User: What is the target, and where does the binder sit on it?

Target sequence: MKLYCADVRGADEKKAAAPGRSPRAGSAFAASLLAYAAREFWGAETLPRIGTRKTGAPFFVDFPDWHFSLSHSRSHVLAAVSDYPVGADIETRRERPPAFIGKLTTRREREDFDFFELWVLRESLYKLTGEGDLRKMRFSRLNGAIMAPVEGVRCRLYGDIPGCAAAVSCFRGEFPEAVIMVKTCEICS

Starting binder: MIVRPIVRFRRRGRLVRLPIEYDLFTREADVEMRVYDDDEFEPDPDSGIVLEDARVLRNEDGTLTFLLDFEDGDEDFVVDYDVDLNELQ

A model of the two together, with the target as the first chain:
């Protein structure tokens, strides 16, 4: 599998509006990054047609074995592409009130993960399986390895994106060693 | 799946009305918050209240809990808002 990421902070500022701004701004950048990733990974000259599953998850209608997962944060867009099912998520780190964190995490989990790491792990797993209660997804570390609450799932955190936490979940495939950073100008034309 | 709750609550004599359009899969929220001072008919456009974060929890009883993190000047506050999916459809 491969993991592509782009910084969109400048583009978000240009489209910034009062509360209630367009929900599609992040989706537009994510789709453009996916087109870049599909060209690089599968040699697709054009972005294949995207359908929507009952869960709301996007998929390639004409290429069902071309798996992808998209995520957008306040600062970045992320696309995972693979020959096997994959879930991926990214979050921009920021200060959160302890009461907010405490409502969403257990003390045991906070010993192994910060809030943003835990949240992207849960969301990546949900995107992989299409099911589960995010509050019940318990992750831990055993000898440095991430232990997922679903048998056969493998997870990896990526800490090489400035100011972000990112995670990938899969049953099969090799994790990339690093995220491929794509220049914003290559996805904004 | 997109859900469209209308969150309403009072804080310090002010009414907050917050229609949310939330995509449960992408976690994108679109909001149009209006804050009404006590006894005012028109919303205050410069209330100073900002929605900083929204998380959605799927409960075993088939309801959703919206955990909403607000900032009001130098203060933070959290509102729990329970939504029954059957009431939104």
């Amino acid at each position: 599998m491969k993991l592509y990421c782009a910084d969109v902070r400048g583009a978000d500022e240009k489209k910034a509006a009062a509360p209630g701004r367009s929900p599609r701004a992040g989706s537009a950048f994510a789709a453009s990054l996916l087109a870049y990733a599909a060209r690089e990974f599968w040699g697709a000259e054009t972005l294949p047609r995207i359908g929507t599953r009952k869960t709301g998850a996007p998929f390639f209608v004409d290429f069902p074995d071309w798996h992808f997962s998209l995520s957008h944060s306040r600062s970045h867009v992320l696309a995972a592409v693979s020959d096997y099912p994959v879930g991926a998520d990214i979050e921009t780190r920021r200060e959160r009130p302890p009461a907010f964190i405490g409502k969403l995490t257990t003390r045991r989990e906070r010993e192994d993960f910060d809030f943003f790491e835990l949240w992207v792990l849960r969301e990546s797993l949900y995107k992989l399986t299409g099911e589960g209660d995010l509050r019940k997804m318990r992750f831990s570390r055993l000898n440095g390895a991430i232990m997922a609450p679903v048998e056969g799932v493998r997870c990896r955190l990526y800490g090489d994106i400035p100011g972000c936490a990112a995670a990938v979940s899969c049953f099969r495939g090799e994790f990339p060693e690093a995220v491929i950073m794509v220049k914003t100008c290559e996805i904004c034309s | 799946m997109i859900v469209r709750p209308i969150v309403r609550f009072r804080r310090r004599g002010r009414l907050v009305r917050l229609p949310i359009e939330y995509d449960l899969f992408t976690r994108e929220a679109d909001v149009e918050m209006r804050v009404y001072d006590d006894d005012e008919f028109e919303p205050d456009p410069d209330s100073g209240i900002v929605l900083e974060d929204a998380r959605v929890l799927r409960n075993e009883d088939g309801t959703l809990t919206f955990l909403l993190d607000f900032e009001d000047g130098d203060e933070d506050f959290v509102v729990d808002y329970d939504v029954d999916l059957n009431e939104l459809q």

Model: The target is a 4'-phosphopantetheinyl transferase domain-containing protein from Eubacteriales. Its site combines a hydrophobic helical surface (F100, L104, W119), basic loop residues (R94, R96), acidic residues (E91, E123) and a nonpolar patch around I50 and P58. The 89-residue minibinder meets it with several strands and a loop. All structures and binding effects here are computed, not measured, and may be mistaken.

User: What do R27N, V31Y, L57I and L67Y do to the starting binder?

Model: Together they are predicted to make it bind worse. Binder R27 forms a salt bridge with target E123, while L57 and L67 cover the surface around target L104; V31 has no steady contact. The variant cannot be placed reliably, and no single change can be blamed. The start remains the parent sequence, the best design so far, on which each round builds.

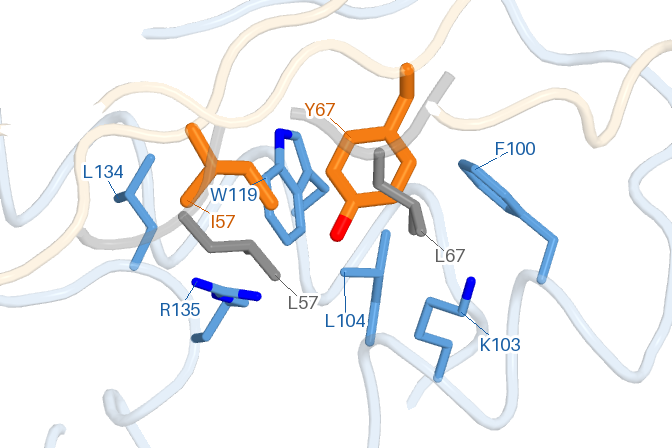
L57I and L67Y near target F100, L104 and W119, with old side chains gray, new ones orange and target residues blue. These views use one predicted model apiece and draw its polar contacts as dashes; the description keeps to bonds found in a majority of the models.

User: What about D53F, R55V, R58P and N59W, all in strand 6?

Model: This variant is predicted to bind worse. It gives up salt bridges from binder D53 to target R94 and R96, and from binder R55 to target E91. Proline replaces an arginine resting on target Y126 and may distort the strand, but without a dependable pose the causes stay uncertain.

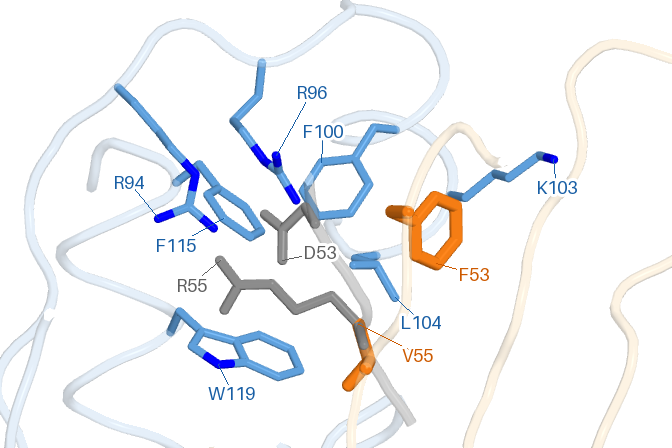
R55V and D53F with target R94, R96, F100 and W119.

User: And R55Y alone?

Model: It is also predicted to bind worse. Binder R55 lies along target F100, L104, F115 and W119 while pairing with E91. Tyrosine yields no clear pose, suggesting that arginine's reach and charge matter despite the like charge of target R94 nearby.

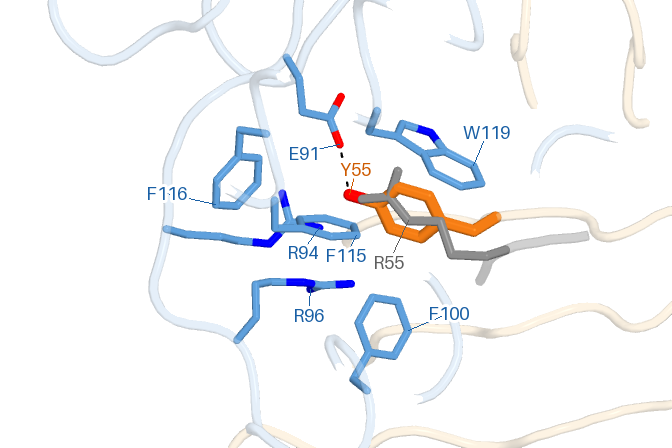
R55Y with target E91, R94, F100 and W119.

User: How do F25N, R27S, E28Q and R55L fare?

Model: Worse binding is predicted. The binder loses the F25 ring against target P58 and its salt bridges to target E123 and E91; binder E28 makes only glancing contact. Where the replacements would sit is unresolved.

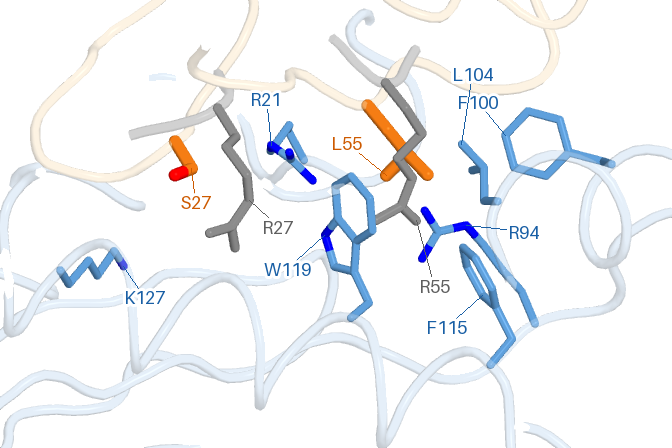
R55L and R27S with target F100, W119 and K127.

User: What does D30Q do in strand 3?

Model: The design is predicted to bind worse. Binder D30 only grazes target P23, and the variant has no reliable placement, so the contacts do not explain this.

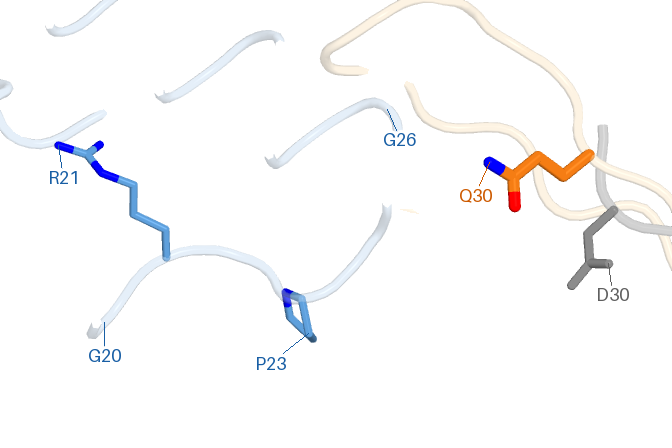
D30Q with target R21, P23 and G26.

User: And D80L in strand 8?

Model: With leucine, the design is predicted to bind worse. Binder D80 pairs with target K103, which a nonpolar side chain cannot do. Losing that attraction is a plausible cause, though the new pose is uncertain.

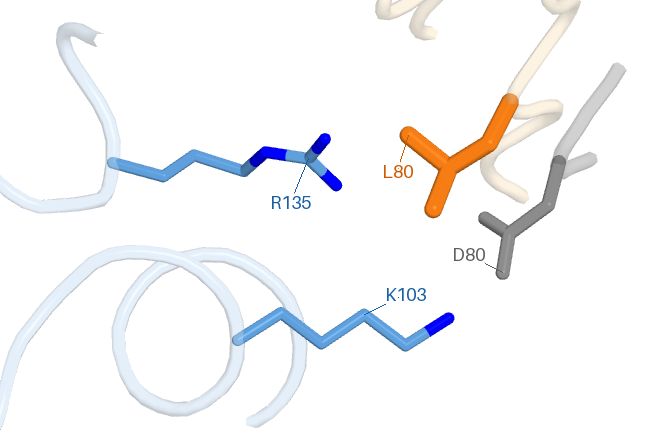
D80L with target K103 and R135.

User: What happens with V31P, R58Y, E60P and L67A?

Model: That combination is predicted to bind worse. Binder E60 loses its salt bridge to target K136, and alanine offers less than L67 to cover target F100 and L104. Prolines also tend to disrupt strands. No trustworthy pose emerges to separate these possibilities.

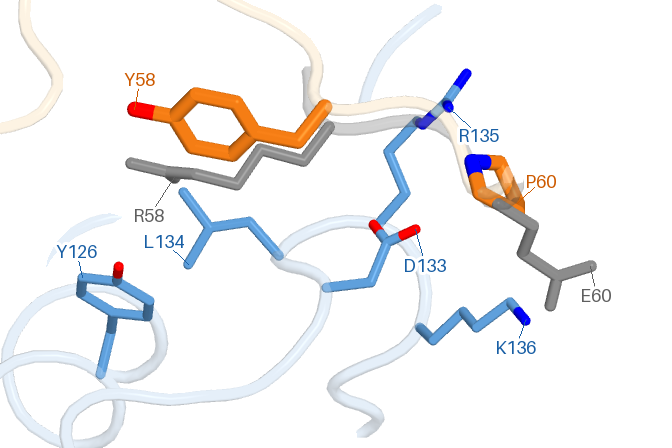
R58Y and E60P, laid onto the earlier design's pose, with target Y126, D133 and K136.

User: What about E52G in strand 6?

Model: It is predicted to bind worse. Binder E52 has backbone hydrogen bonds with target R74 and R94, plus a salt bridge to R94. Glycine removes the side chain and may loosen the strand; the variant's placement is unclear.

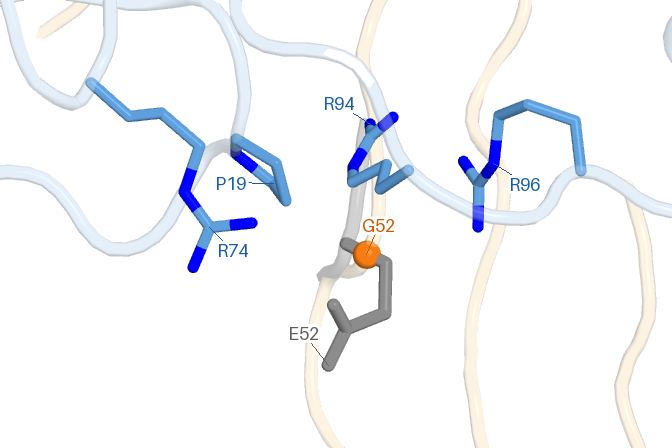
E52G with target R74, R94 and R96.

User: And E60W, further along that strand?

Model: The prediction is again worse binding, so the start is still the parent sequence. Tryptophan cannot replace the charge pairing of binder E60 with target K136. Without a settled pose, either lost charge or added bulk could be responsible.

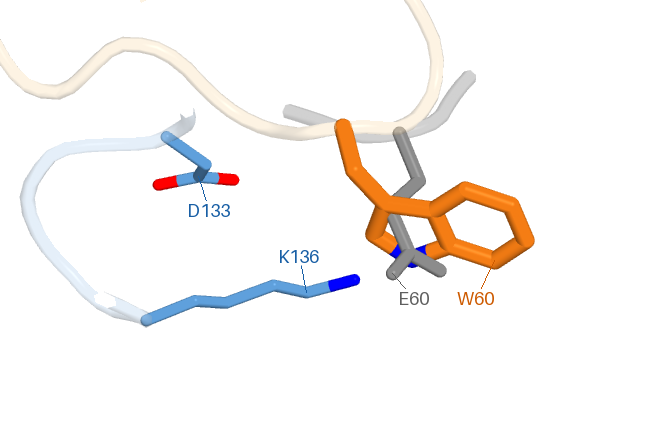
E60W, laid onto the earlier design's pose, with target D133 and K136.

User: What does N59Y do next door?

Model: This design is predicted to bind better and becomes the parent sequence. Binder N59 only brushes target D133, whereas Y59 rests against target T55 and G56 and makes a backbone hydrogen bond with Y126. The pose shifts, bringing binder D23, F25 and T26 to target S27, I50 and L70 respectively, while F25 leaves target G56 and A57. The gain may reflect both the broad ring and this reseating.

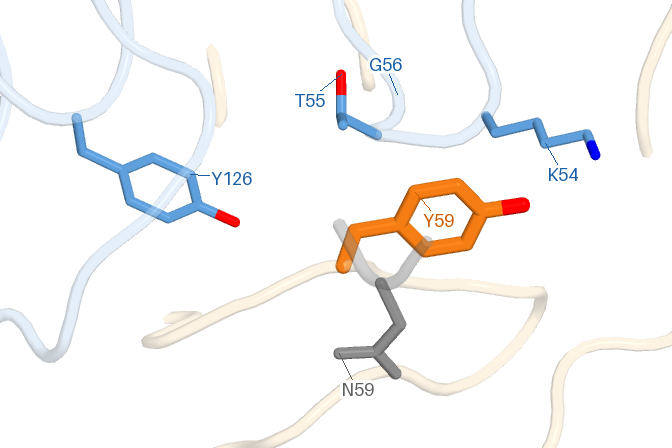
N59Y with target T55, G56 and Y126, the old binder laid onto the new pose.

User: How does E52L fare on that parent sequence?

Model: It is predicted to bind far better, and the change is kept. Both glutamate and leucine only skim target R96 in this pose, so contacts do not explain the gain. Unlike in the glycine round, binder E52 has no salt bridge to lose, and leucine may support a strand better than glycine does.

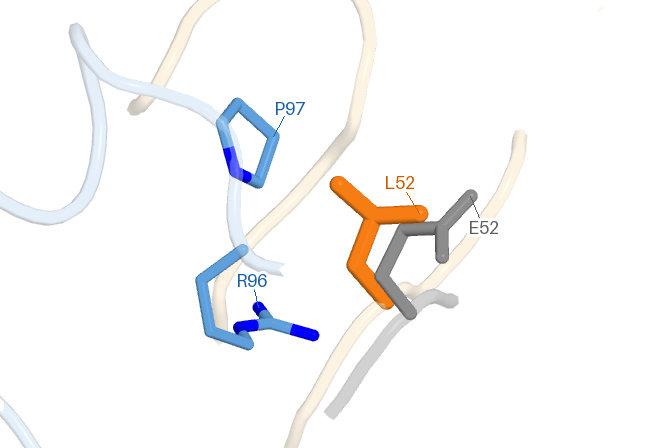
E52L with target R96 and P97.

User: What about V78I in strand 8?

Model: Better binding is predicted, and I78 joins the parent sequence. Binder V78 by now hardly reaches target R135, while isoleucine lies against target F100 and K103, where its extra carbon plausibly improves the fit. The pose also moves: binder M1 meets target T52, and binder Y59 leaves target G56.

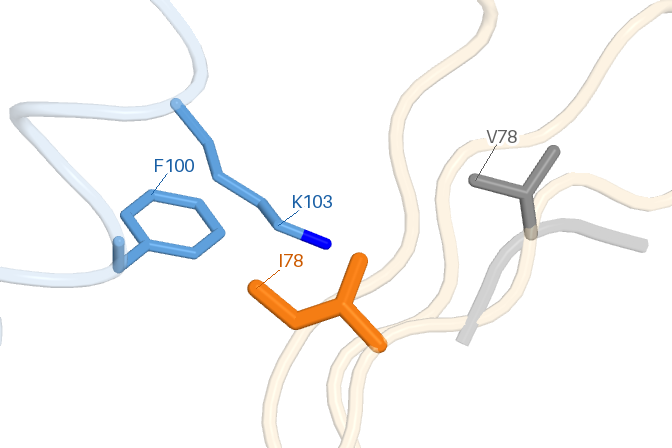
V78I with target F100 and K103, the old binder laid onto the new pose.

User: And F25A in the binder's loop?

Model: The variant is predicted to bind worse, so F25 stays. Its ring contacts target I50, T52 and P58, while alanine reaches only P58. Contacts gained elsewhere apparently do not make up for uncovering this largely nonpolar patch.

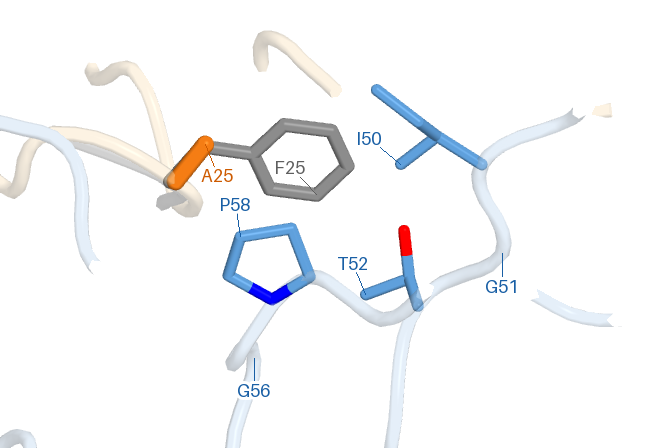
F25A with target I50, T52 and P58.

User: What does R58G do?

Model: It is predicted to bind far worse. In the parent sequence, binder R58 lies against target D133 and forms a salt bridge with it. Glycine leaves no credible pose, perhaps through both the lost charge and a more flexible strand.

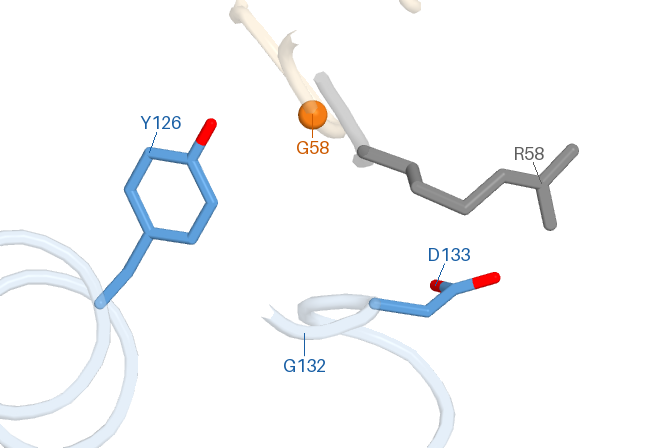
R58G with target Y126, G132 and D133.

User: How about D23H, R55Q, R58L and L67V?

Model: Far worse binding is predicted for this set. It removes the salt bridges to target E91 and D133, replaces the aspartate bonded to target S27, and shortens the leucine against target F100 and L104. The variant cannot be positioned with confidence, and each change's share is unknown.

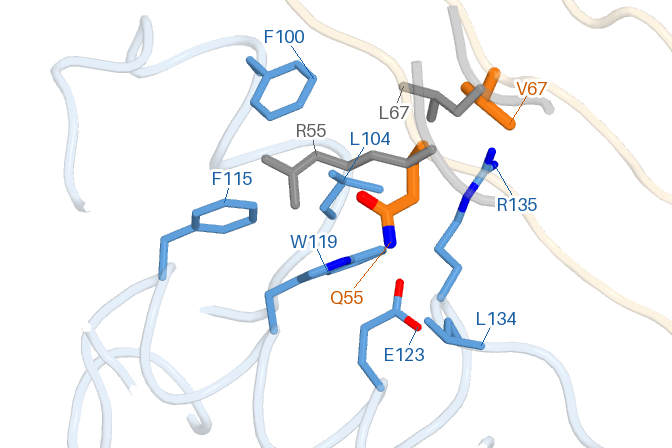
R55Q and L67V, laid onto the earlier design's pose, with target F100, L104 and W119.

User: And D53N by itself?

Model: That design is predicted to bind far worse. Binder D53 bridges target R94 and R96, whereas N53, in a shifted pose, merely grazes target L134. The two side chains are nearly the same size, which points to the negative charge as what matters.

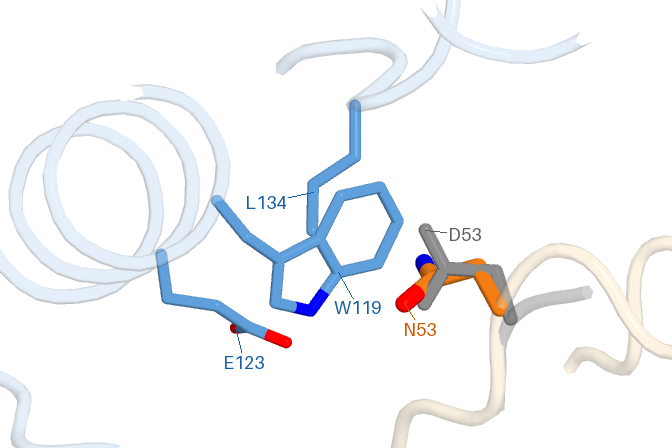
D53N with target W119, E123 and L134, the old binder laid onto the new pose.

User: What comes of L24F, E28R, D76A and D80E?

Model: The result is predicted to bind better, and all four enter the parent sequence. Binder R28 adds a hydrogen bond to the existing contact with target H72, although binder T26 loses its own bond there. Binder A76 meets target F100, where D76 only brushed target P97. Binder F24 keeps the contact with target G56, and E80 keeps the salt bridge, by now with target R135. No change can be credited alone.

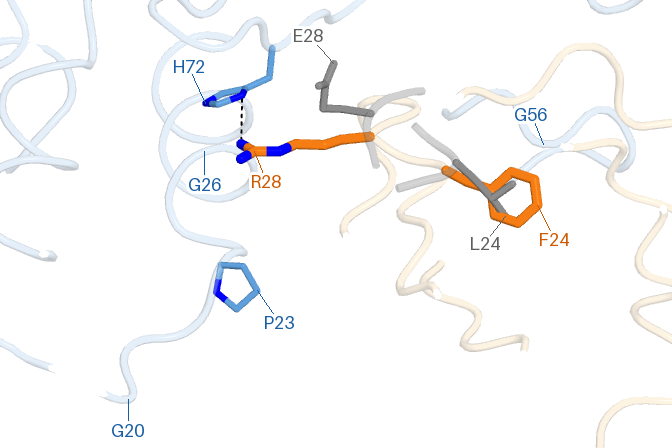
E28R and L24F with target G56 and H72.

User: What about I2N, F25Y, R55F and V56I?

Model: This variant is predicted to bind far worse and is dropped. Binder F55 still touches target W119 but cannot pair with E91. Binder Y25 retains target A31, I50 and L70 but loses A30 and P58, while binder positions 2 and 56 make little or no contact either way. The pose shifts, and binder R27 loses its salt bridge to target E123. Lost charge pairing probably contributes, though this round does not isolate it.

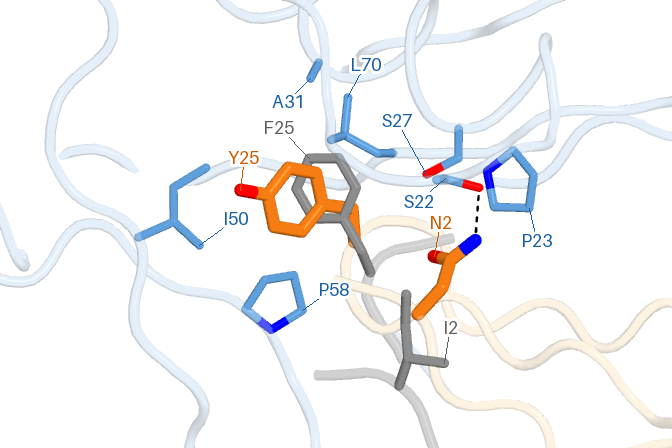
F25Y and I2N with target A31, I50, P58 and L70.

User: Which design comes out best overall?

Model: The one carrying L24F, E28R, E52L, N59Y, D76A, V78I and D80E. It is predicted to bind far better than the start, with a confidently modelled interface.

Final sequence: MIVRPIVRFRRRGRLVRLPIEYDFFTRRADVEMRVYDDDEFEPDPDSGIVLLDARVLRYEDGTLTFLLDFEDGDEAFIVEYDVDLNELQ

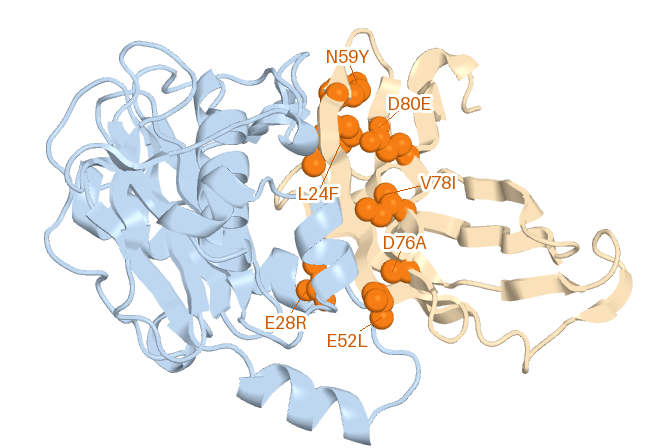
The whole final complex, with the target pale blue, the binder pale orange and side chains that differ from the start as orange spheres.

User: So what does this target want from a binder?

Model: The predictions favor matched charges around nonpolar contacts. Single changes support an acid at binder position 53 for target R94 and R96, and arginines at 55 and 58 for target E91 and D133. An acid also suits binder position 80. In the final model, binder R27 and D69 add salt bridges to target E123 and R96.

For packing, the predictions favor binder F25 against target I50, P58 and L70, and binder Y59 beside target T55. Binder L52 and I78 end up against target F100, while binder L57 and L67 cover target W119, though those two are only ever changed alongside others.

They disfavor neutralizing the paired charges, shrinking binder F25, or placing glycine at binder position 52 or 58. Strand prolines also look risky, but appear only in combinations. Because the pose can move, a position is best judged by its current contacts: binder E52 starts with a salt bridge, yet once that is gone, leucine there is predicted to bind far better.